# Substitutions in a minibinder against holo-[acyl-carrier-protein] synthase

The target was holo-[acyl-carrier-protein] synthase from Alphaproteobacteria.

Target sequence: MIIGIGHDICDQRRISRLFDRFGQRFVGRVYTADEQAELASRSNKAAYLAGRFAVKEAVYKALASADQTGMQWQHAQTLSTASGAPALTLSGACLAGLKNVCPTGFSPHLHLSISDEPPYSSAFVVFSALASEQVRQLPPT

Starting binder sequence: SLKEKLRKIPGLTEKDVEAVYDWLKEYGKKAFMKEFGFDTRTDVGQLLIIFFDEIKKILDELQ

Folding the sequences together gives this model.
């Protein structure tokens, strides 16, 4: 079952201006060390930063039913897998919020899609719950 | 005071300090601690993100 949905559109030009004005102060506050390491190898830095920024915003919107106190930008990390597909990982208060909205006996699952159409990046995040313990006791064999 | 402590943050102009002060006065510490809740399309929202740790330290000291 779906337990959260979030979407965001981020203007790459606004992200570029933030990066131009604040540099590492911006990047170090918003992006994880691993995201910053990925950024170093990207030729289109504005698209990378805007895409991951949109994911972080989409995560926040998808957790609107949780207590959002203490959620931080770095609690929503997106890294590229070997196939190049983006993979979302939550930590801190974002992970706690996801577990809070996930029903007892269910495991949360994270789904992410990022699109870039200059000057915009967009992100779509879905949180689903699958019964991880629906079978409370297996029959003895 | 809050405004005087904000003026000590390197990289903020006097206009930036006024914007951050006015935001904190209107919305308060509870809204500030919802870091993701800032309107990132506004100048003040961007300042709250970038200087979050410095502002949080000041607010914690004033409690």
């Amino acid at each position: 079952m779906i337990i959260g949905i979030g979407h965001d559109i981020c203007d790459q030009r606004r992200i570029s201006r933030l990066f131009d004005r604040f540099g590492q102060r911006f990047v170090g506050r918003v992006y994880t060390a691993d995201e910053q390491a990925e950024l170093a190898s990207r030729s289109n830095k504005a698209a990378y930063l805007a895409g991951r920024f949109a994911v972080k915003e989409a995560v926040y919107k998808a957790l609107a039913s949780a207590d959002q106190t203490g959620m931080q930008w770095q609690h929503a990390q997106t890294l590229s897998t070997a196939s190049g597909a983006p993979a979302l990982t939550l930590s801190g208060a974002c992970l706690a919020g996801l577990k809070n909205v996930c029903p007892t006996g269910f495991s949360p699952h994270l789904h992410l899609s990022i699109s870039d159409e200059p000057p915009y990046s967009s992100a779509f995040v879905v949180f689903s719950a699958l019964a991880s313990e629906q079978v409370r006791q297996l029959p003895p064999t | 005071s809050l405004k005087e402590k904000l003026r000590k943050i390197p990289g903020l102009t006097e206009k930036d300090v006024e914007a951050v002060y006015d935001w904190l006065k209107e919305y308060g510490k509870k809204a500030f601690m919802k870091e993701f809740g800032f309107d990132t399309r506004t100048d003040v929202g961007q300042l709250l993100i970038i200087f979050f740790d410095e502002i949080k330290k000041i607010l914690d000291e004033l409690q």

All structures and changes in binding described here were predicted by computation, and none was measured.

## The binder's loop and helix 4

The variant T40->V/I50->E ranked far lower than the starting design and could not be placed reliably on the target. In the binder's loop, T40 had hydrogen-bonded to target E57 and, through a backbone contact, to R14, while lying against F53 and W73. In helix 4, I50 had rested on target F22, R25 and F26. Valine removed a hydroxyl and glutamate brought a charge to an aromatic patch, so either could have been responsible.

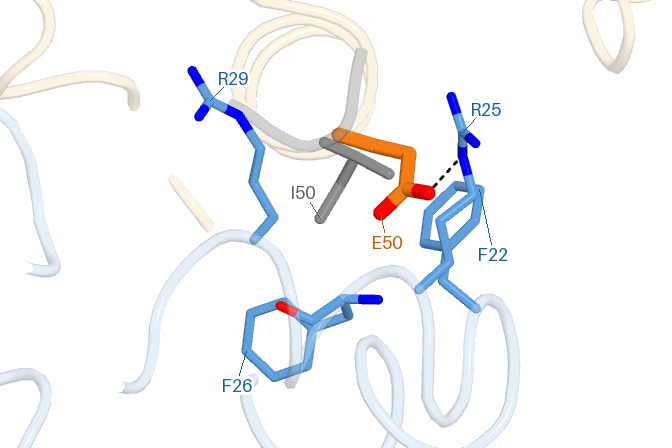
I50->E beside target F22, R25, F26 and R29, with the old side chain in gray, the new one in orange and target residues in blue. In every panel, a dashed line is a polar contact in that particular model; the text goes by what most predictions agree on, which may be fewer bonds.

F36->Y, in the loop, left predicted affinity essentially unchanged. Tyrosine kept the phenylalanine's contacts with target K56, Y60, M71, Q72 and W73, reached C94 and formed a hydrogen bond to the backbone of K56. The new bond may only have repaid the cost of taking a hydroxyl out of water.

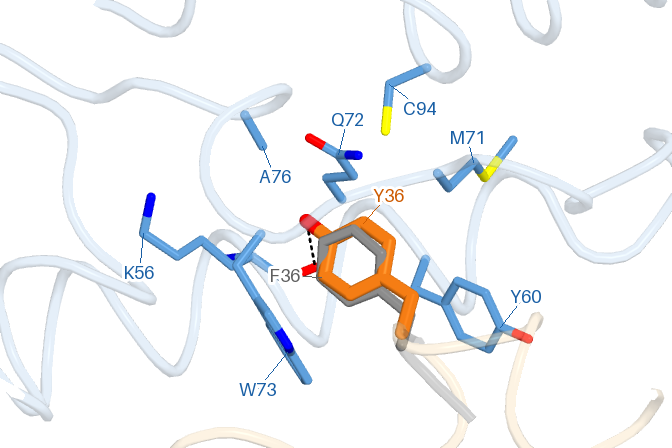
F36->Y among target K56, Y60, M71, Q72, W73 and C94.

R41->I/I49->R was predicted to bind far worse, with no dependable bound arrangement. Loop residue R41 had only grazed target R14, whereas I49 in helix 4 had packed against target W73. Putting a positive charge in place of that nonpolar contact, close to target R29, was a plausible cause, although the substitutions were not tested separately.

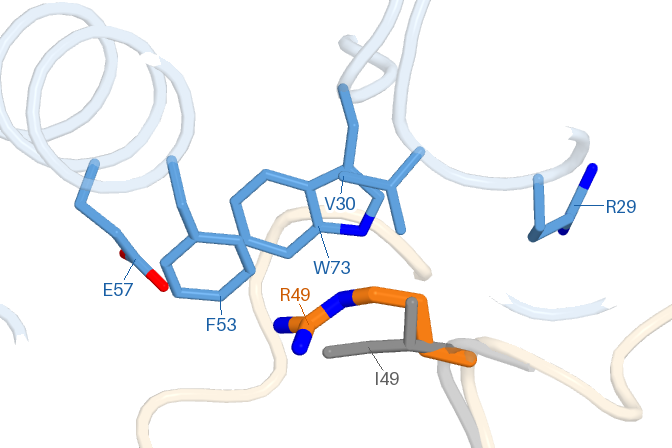
I49->R near target R29, V30, F53 and W73.

Predicted affinity was lower with F51->H in helix 4. Phenylalanine had lain against target F22 and R25, but the smaller, more polar histidine left F22 and scarcely reached R25. A new contact between binder F36 and target C94 evidently did not compensate.

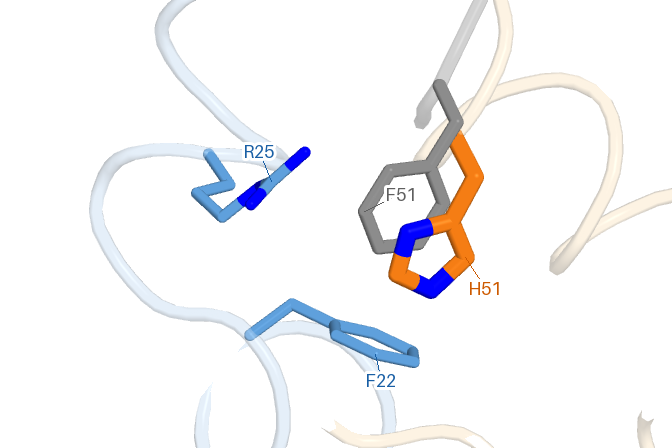
F51->H next to target F22 and R25.

## Contacts around target R14, R21 and W73

Q46->L, in helix 4, ranked level with the working design, which was still the starting sequence. Both side chains touched target L18, so a more hydrophobic partner for that leucine offered no apparent advantage. Elsewhere, binder G11 gained a backbone hydrogen bond with target R21, and binder T40 packed against target E57.

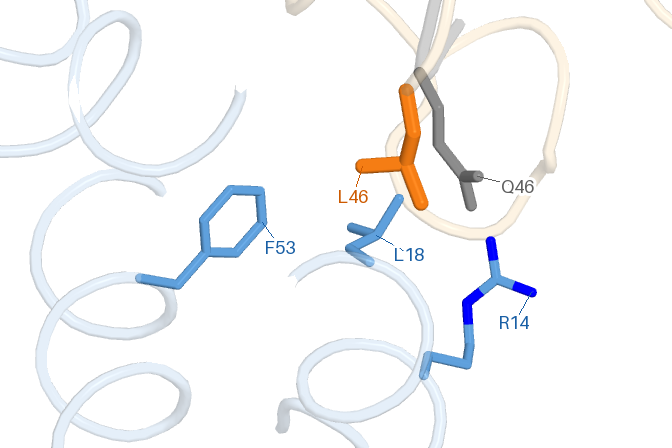
Q46->L with target R14, L18 and F53.

D16->Y, in helix 2, was expected to reduce affinity. Aspartate had formed a salt bridge with target R21, which the neutral tyrosine only brushed. The backbone hydrogen bond between binder T40 and target R14 also disappeared. The result suggested that R21 was better served by an opposite charge than by an aromatic ring.

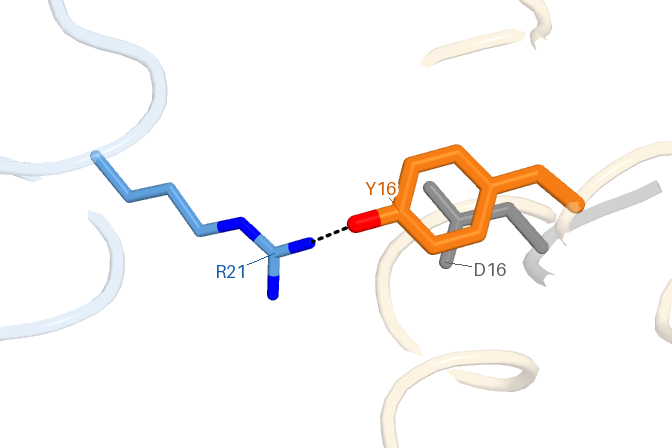
D16->Y beside target R21.

With F36->V, predicted binding was about the same. The shorter side chain no longer reached target K56 but still met Y60, M71, Q72 and W73. This part of the target therefore seemed not to require an aromatic partner.

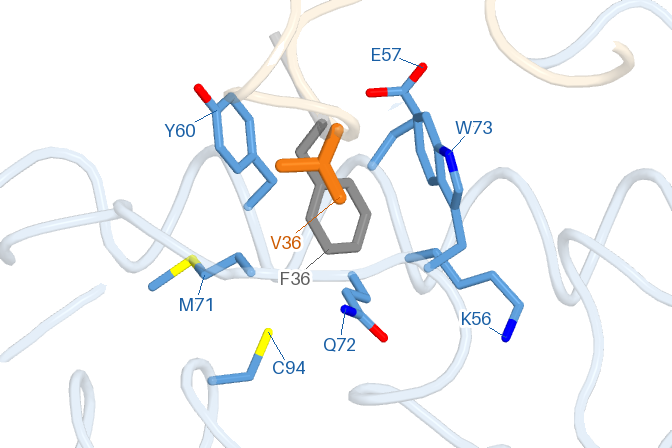
F36->V with target K56, Y60, M71, Q72 and W73.

## The arginine-rich surface and the neighboring loop

R41->A/D53->Q ranked far worse, and its position on the target was uncertain. Alanine shortened a loop residue that had been in marginal contact with target R14. Glutamine neutralized D53 in helix 4, which had formed a salt bridge with target R29. The lost charge was the more obvious explanation, but a role for binder R41 could not be excluded.

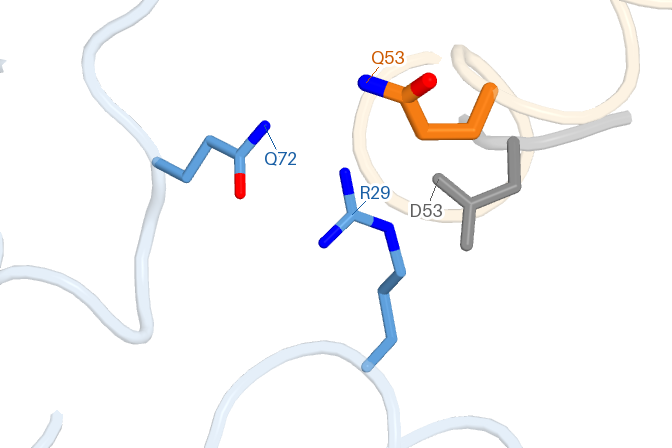
D53->Q near target R29 and Q72, with the variant superimposed on the earlier design's pose.

D16->E/E35->R was predicted to bind worse. The longer acid at position 16 preserved the salt bridge with target R21. In the loop, E35 had paired with target R29 and both hydrogen-bonded to and packed against W73; arginine lay along M71, Q72 and W73 without either polar interaction. Binder T40 also lost its hydrogen bonds with target R14 and E57 and its contact with W73, while binder R41 engaged R14 instead. The charge reversal probably unsettled the loop, though its effect was not isolated.

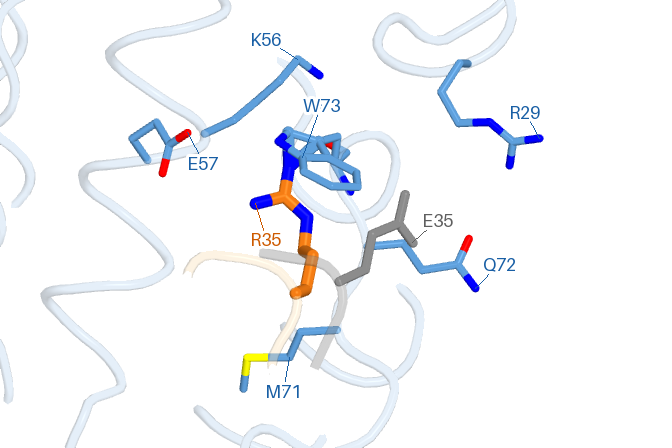
E35->R with target R29, M71, Q72 and W73.

K34->M/Q46->D made no appreciable difference to the ranking. Loop residue K34 had lacked a stable partner, and methionine settled against target Q68 and T69. Aspartate at position 46 stayed on target L18 and added a salt bridge with R14. These new contacts did not explain the unchanged outcome.

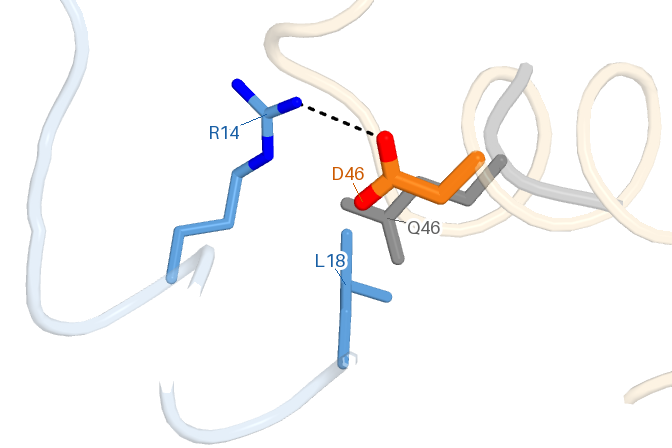
Q46->D beside target R14 and L18.

I50->E alone was expected to reduce affinity sharply, and no reliable complex emerged. Isoleucine had supplied a branched, nonpolar surface to target F22, R25 and F26. A carboxylate was probably too costly to bury against the phenylalanines, even with arginines nearby. This substitution was thus sufficient to produce a drop like that seen with T40->V/I50->E.

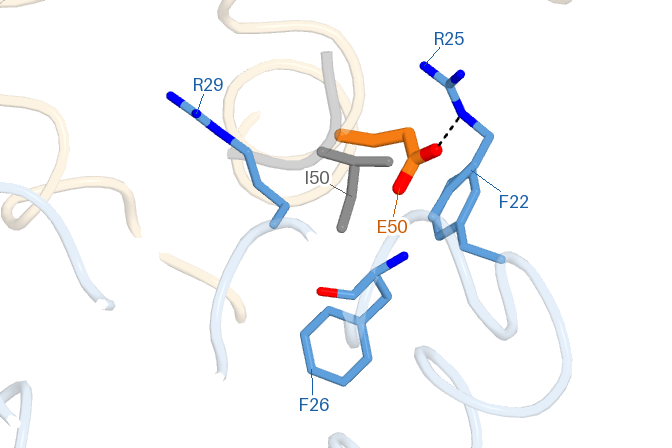
I50->E against target F22, R25, F26 and R29.

## The loop facing target Y60 and W73

E35->Q ranked lower. Although similar in size to glutamate, glutamine lost the salt bridge with target R29 and the hydrogen bond to W73, and made only glancing contact with M71, Q72 and W73. This pointed to the negative charge as the useful feature at position 35.

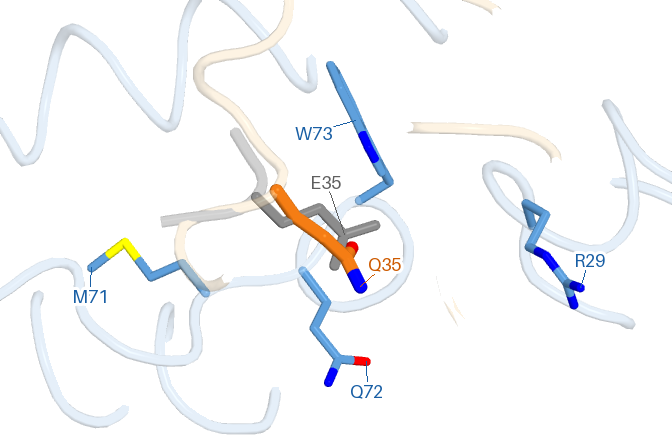
E35->Q with target R29, M71, Q72 and W73.

Predicted affinity held roughly steady with F36->L. Like valine, leucine gave up target K56 while retaining Y60, M71, Q72 and W73, again consistent with a site that accepted several hydrophobic shapes. The starting sequence remained the working design.

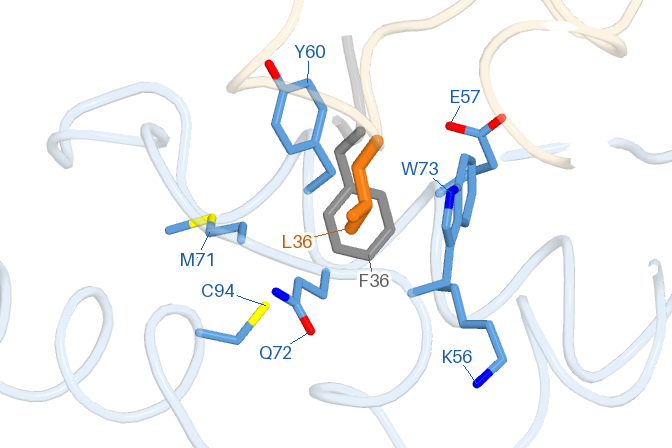
F36->L among target K56, Y60, M71, Q72 and W73.

G37->E/T40->S was predicted to bind better and became the working design. G37 had hardly reached target Y60, whereas glutamate lay against it and formed a hydrogen bond, an interaction well suited to a tyrosine hydroxyl. Serine at position 40 retained contact with target F53 and hydrogen-bonded to R14, but lacked threonine's contacts with E57 and W73. The new grip on Y60 may have driven the gain, but neither loop substitution was tested alone.

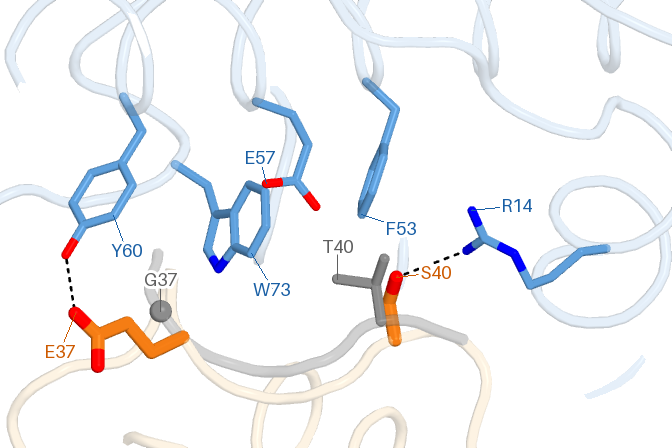
G37->E/T40->S with target R14, F53, E57, Y60 and W73.

## Contacts around target R25, R29 and W73

E35->K/D53->L ranked far below the new working design and had no well-defined binding position. Both acids had formed salt bridges with target R29, and E35 had also contacted Q72 and hydrogen-bonded to W73. The variant offered R29 a like charge and a nonpolar side chain instead, which probably left the arginine without a suitable partner.

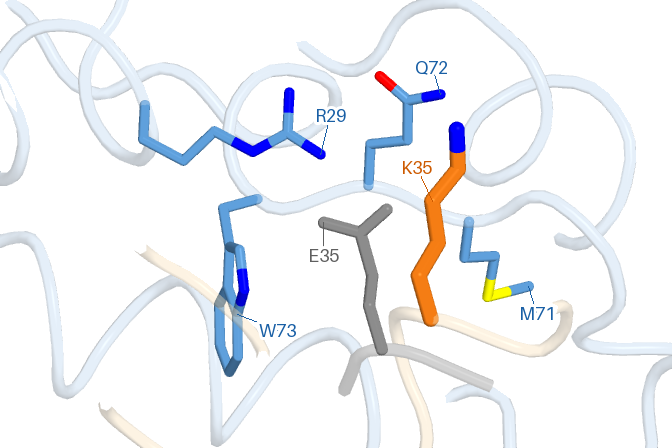
E35->K near target R29, M71, Q72 and W73.

F36->Y/I50->M was expected to leave affinity much as it was. Tyrosine again added a hydrogen bond to the backbone of target K56. Methionine preserved contact with target F22, R25 and F26, extended to L18 and made a backbone hydrogen bond with R25; binder I49 gained one with target R29. However, binder E35 lost its hold on target W73, and binder D53 lost its salt bridge with R29. Gains and losses may have cancelled, and neither substitution was retained.

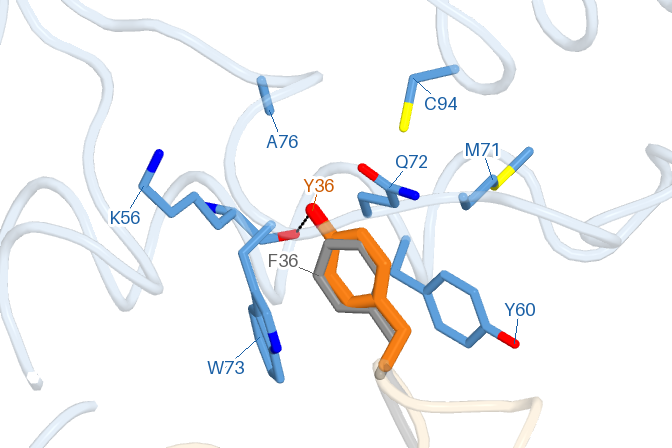
F36->Y with target K56, Y60, M71, Q72, W73 and C94.

Predicted affinity was higher for F52->Y/E54->D, and both helix 4 substitutions were carried forward. Tyrosine lay against target R29 as phenylalanine had, and aspartate maintained the salt bridge that glutamate had made with target R25. Aromatic rings and carboxylates both suit arginine, but the unchanged contacts did not reveal the source of the gain.

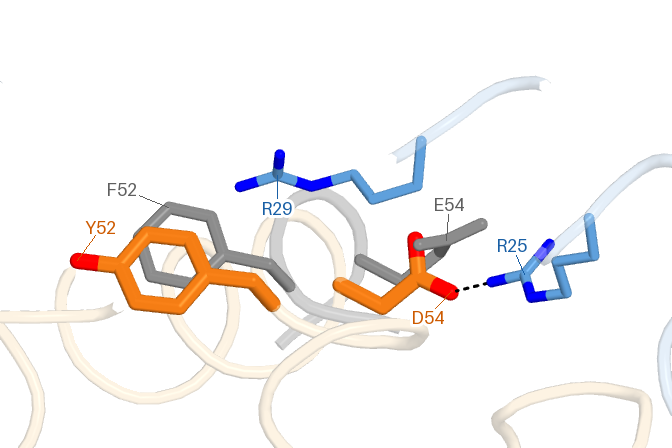
F52->Y/E54->D beside target R25 and R29.

F36->L, now made alongside E37, S40, Y52 and D54, was expected to enhance affinity and joined the working design. As before, leucine dropped the contact with target K56 and kept Y60, M71, Q72 and W73. Because the same substitution had been neutral in the starting sequence, its benefit appeared to depend on context. It may have fitted better beside binder E37, which shared target Y60, although the contacts did not establish this.

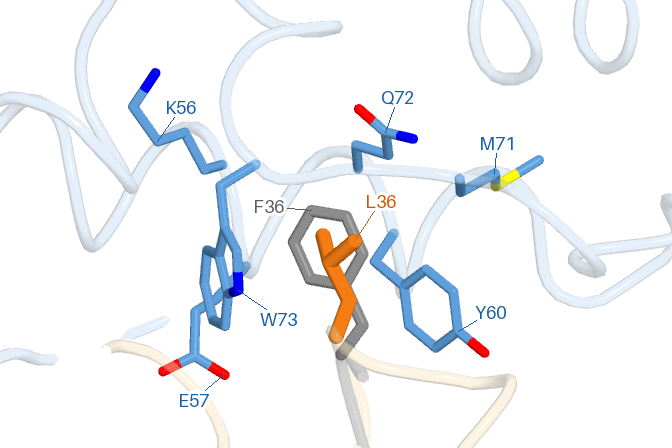
F36->L with target K56, Y60, M71, Q72 and W73.

L36->A/D53->E ranked worse and was not adopted. Alanine touched only target Y60, giving up M71, Q72 and W73. Glutamate at position 53 kept the negative charge but lost the salt bridge and scarcely met target R29. Binder E35 also lost its hydrogen bond to target W73, while binder I49 gained a backbone hydrogen bond with R29. Too little bulk at position 36, a poorly placed acid at 53, or both could have accounted for the decline.

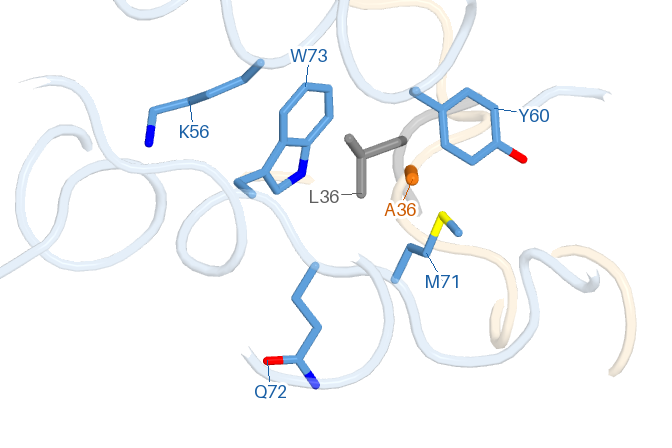
L36->A among target K56, Y60, M71, Q72 and W73.

## The interface as a whole

The best design carried F36->L/G37->E/T40->S/F52->Y/E54->D. It ranked far higher than the starting design, and its interface was predicted with confidence.

Final binder sequence: SLKEKLRKIPGLTEKDVEAVYDWLKEYGKKAFMKELEFDSRTDVGQLLIIFYDDIKKILDELQ

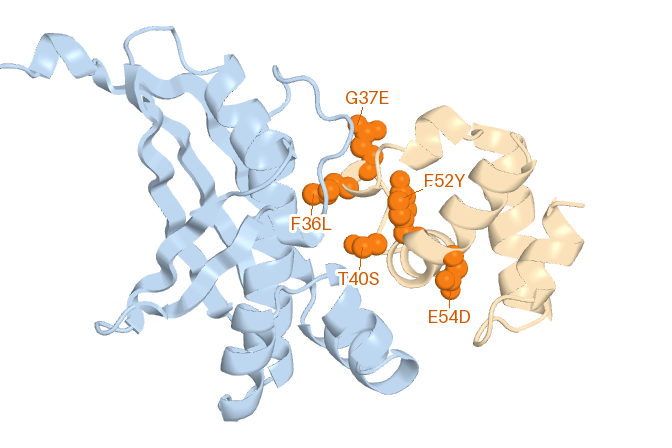
The final complex, with the target in pale blue, the binder in pale orange and side chains that differ from the start as orange spheres.

The predictions favored hydrophobic contacts flanked by acids that met the target's arginines. In helix 4, binder I50 and F51 covered the patch around target F22 and R25, with L47 also on F22, while I49 rested on target W73. Position 50 accepted methionine in a paired substitution. In the loop, position 36 suited a hydrophobic side chain against target Y60, M71, Q72 and W73: valine, phenylalanine and tyrosine were tolerated, and leucine was preferred in the later background.

Among the charged contacts, binder D16 paired with target R21, D54 with R25, and both E35 and D53 with R29, against which Y52 also lay. Binder E37 hydrogen-bonded to target Y60, and the small S40 sat on F53. The benefits of E37 with S40, and of Y52 with D54, were established only as pairs. Position 46 was permissive, keeping contact with target L18 as glutamine, leucine or aspartate.

The predictions argued most directly against glutamate at binder position 50, histidine at 51 and removal of the negative charge at 16 or 35. On the evidence of paired substitutions, they also discouraged arginine at 49, alanine at 36, and replacement of R41 or D53. Additional contacts did not in themselves raise predicted affinity, and the designs that ranked higher all preserved the hydrophobic contacts and the acids facing target R21, R25 and R29.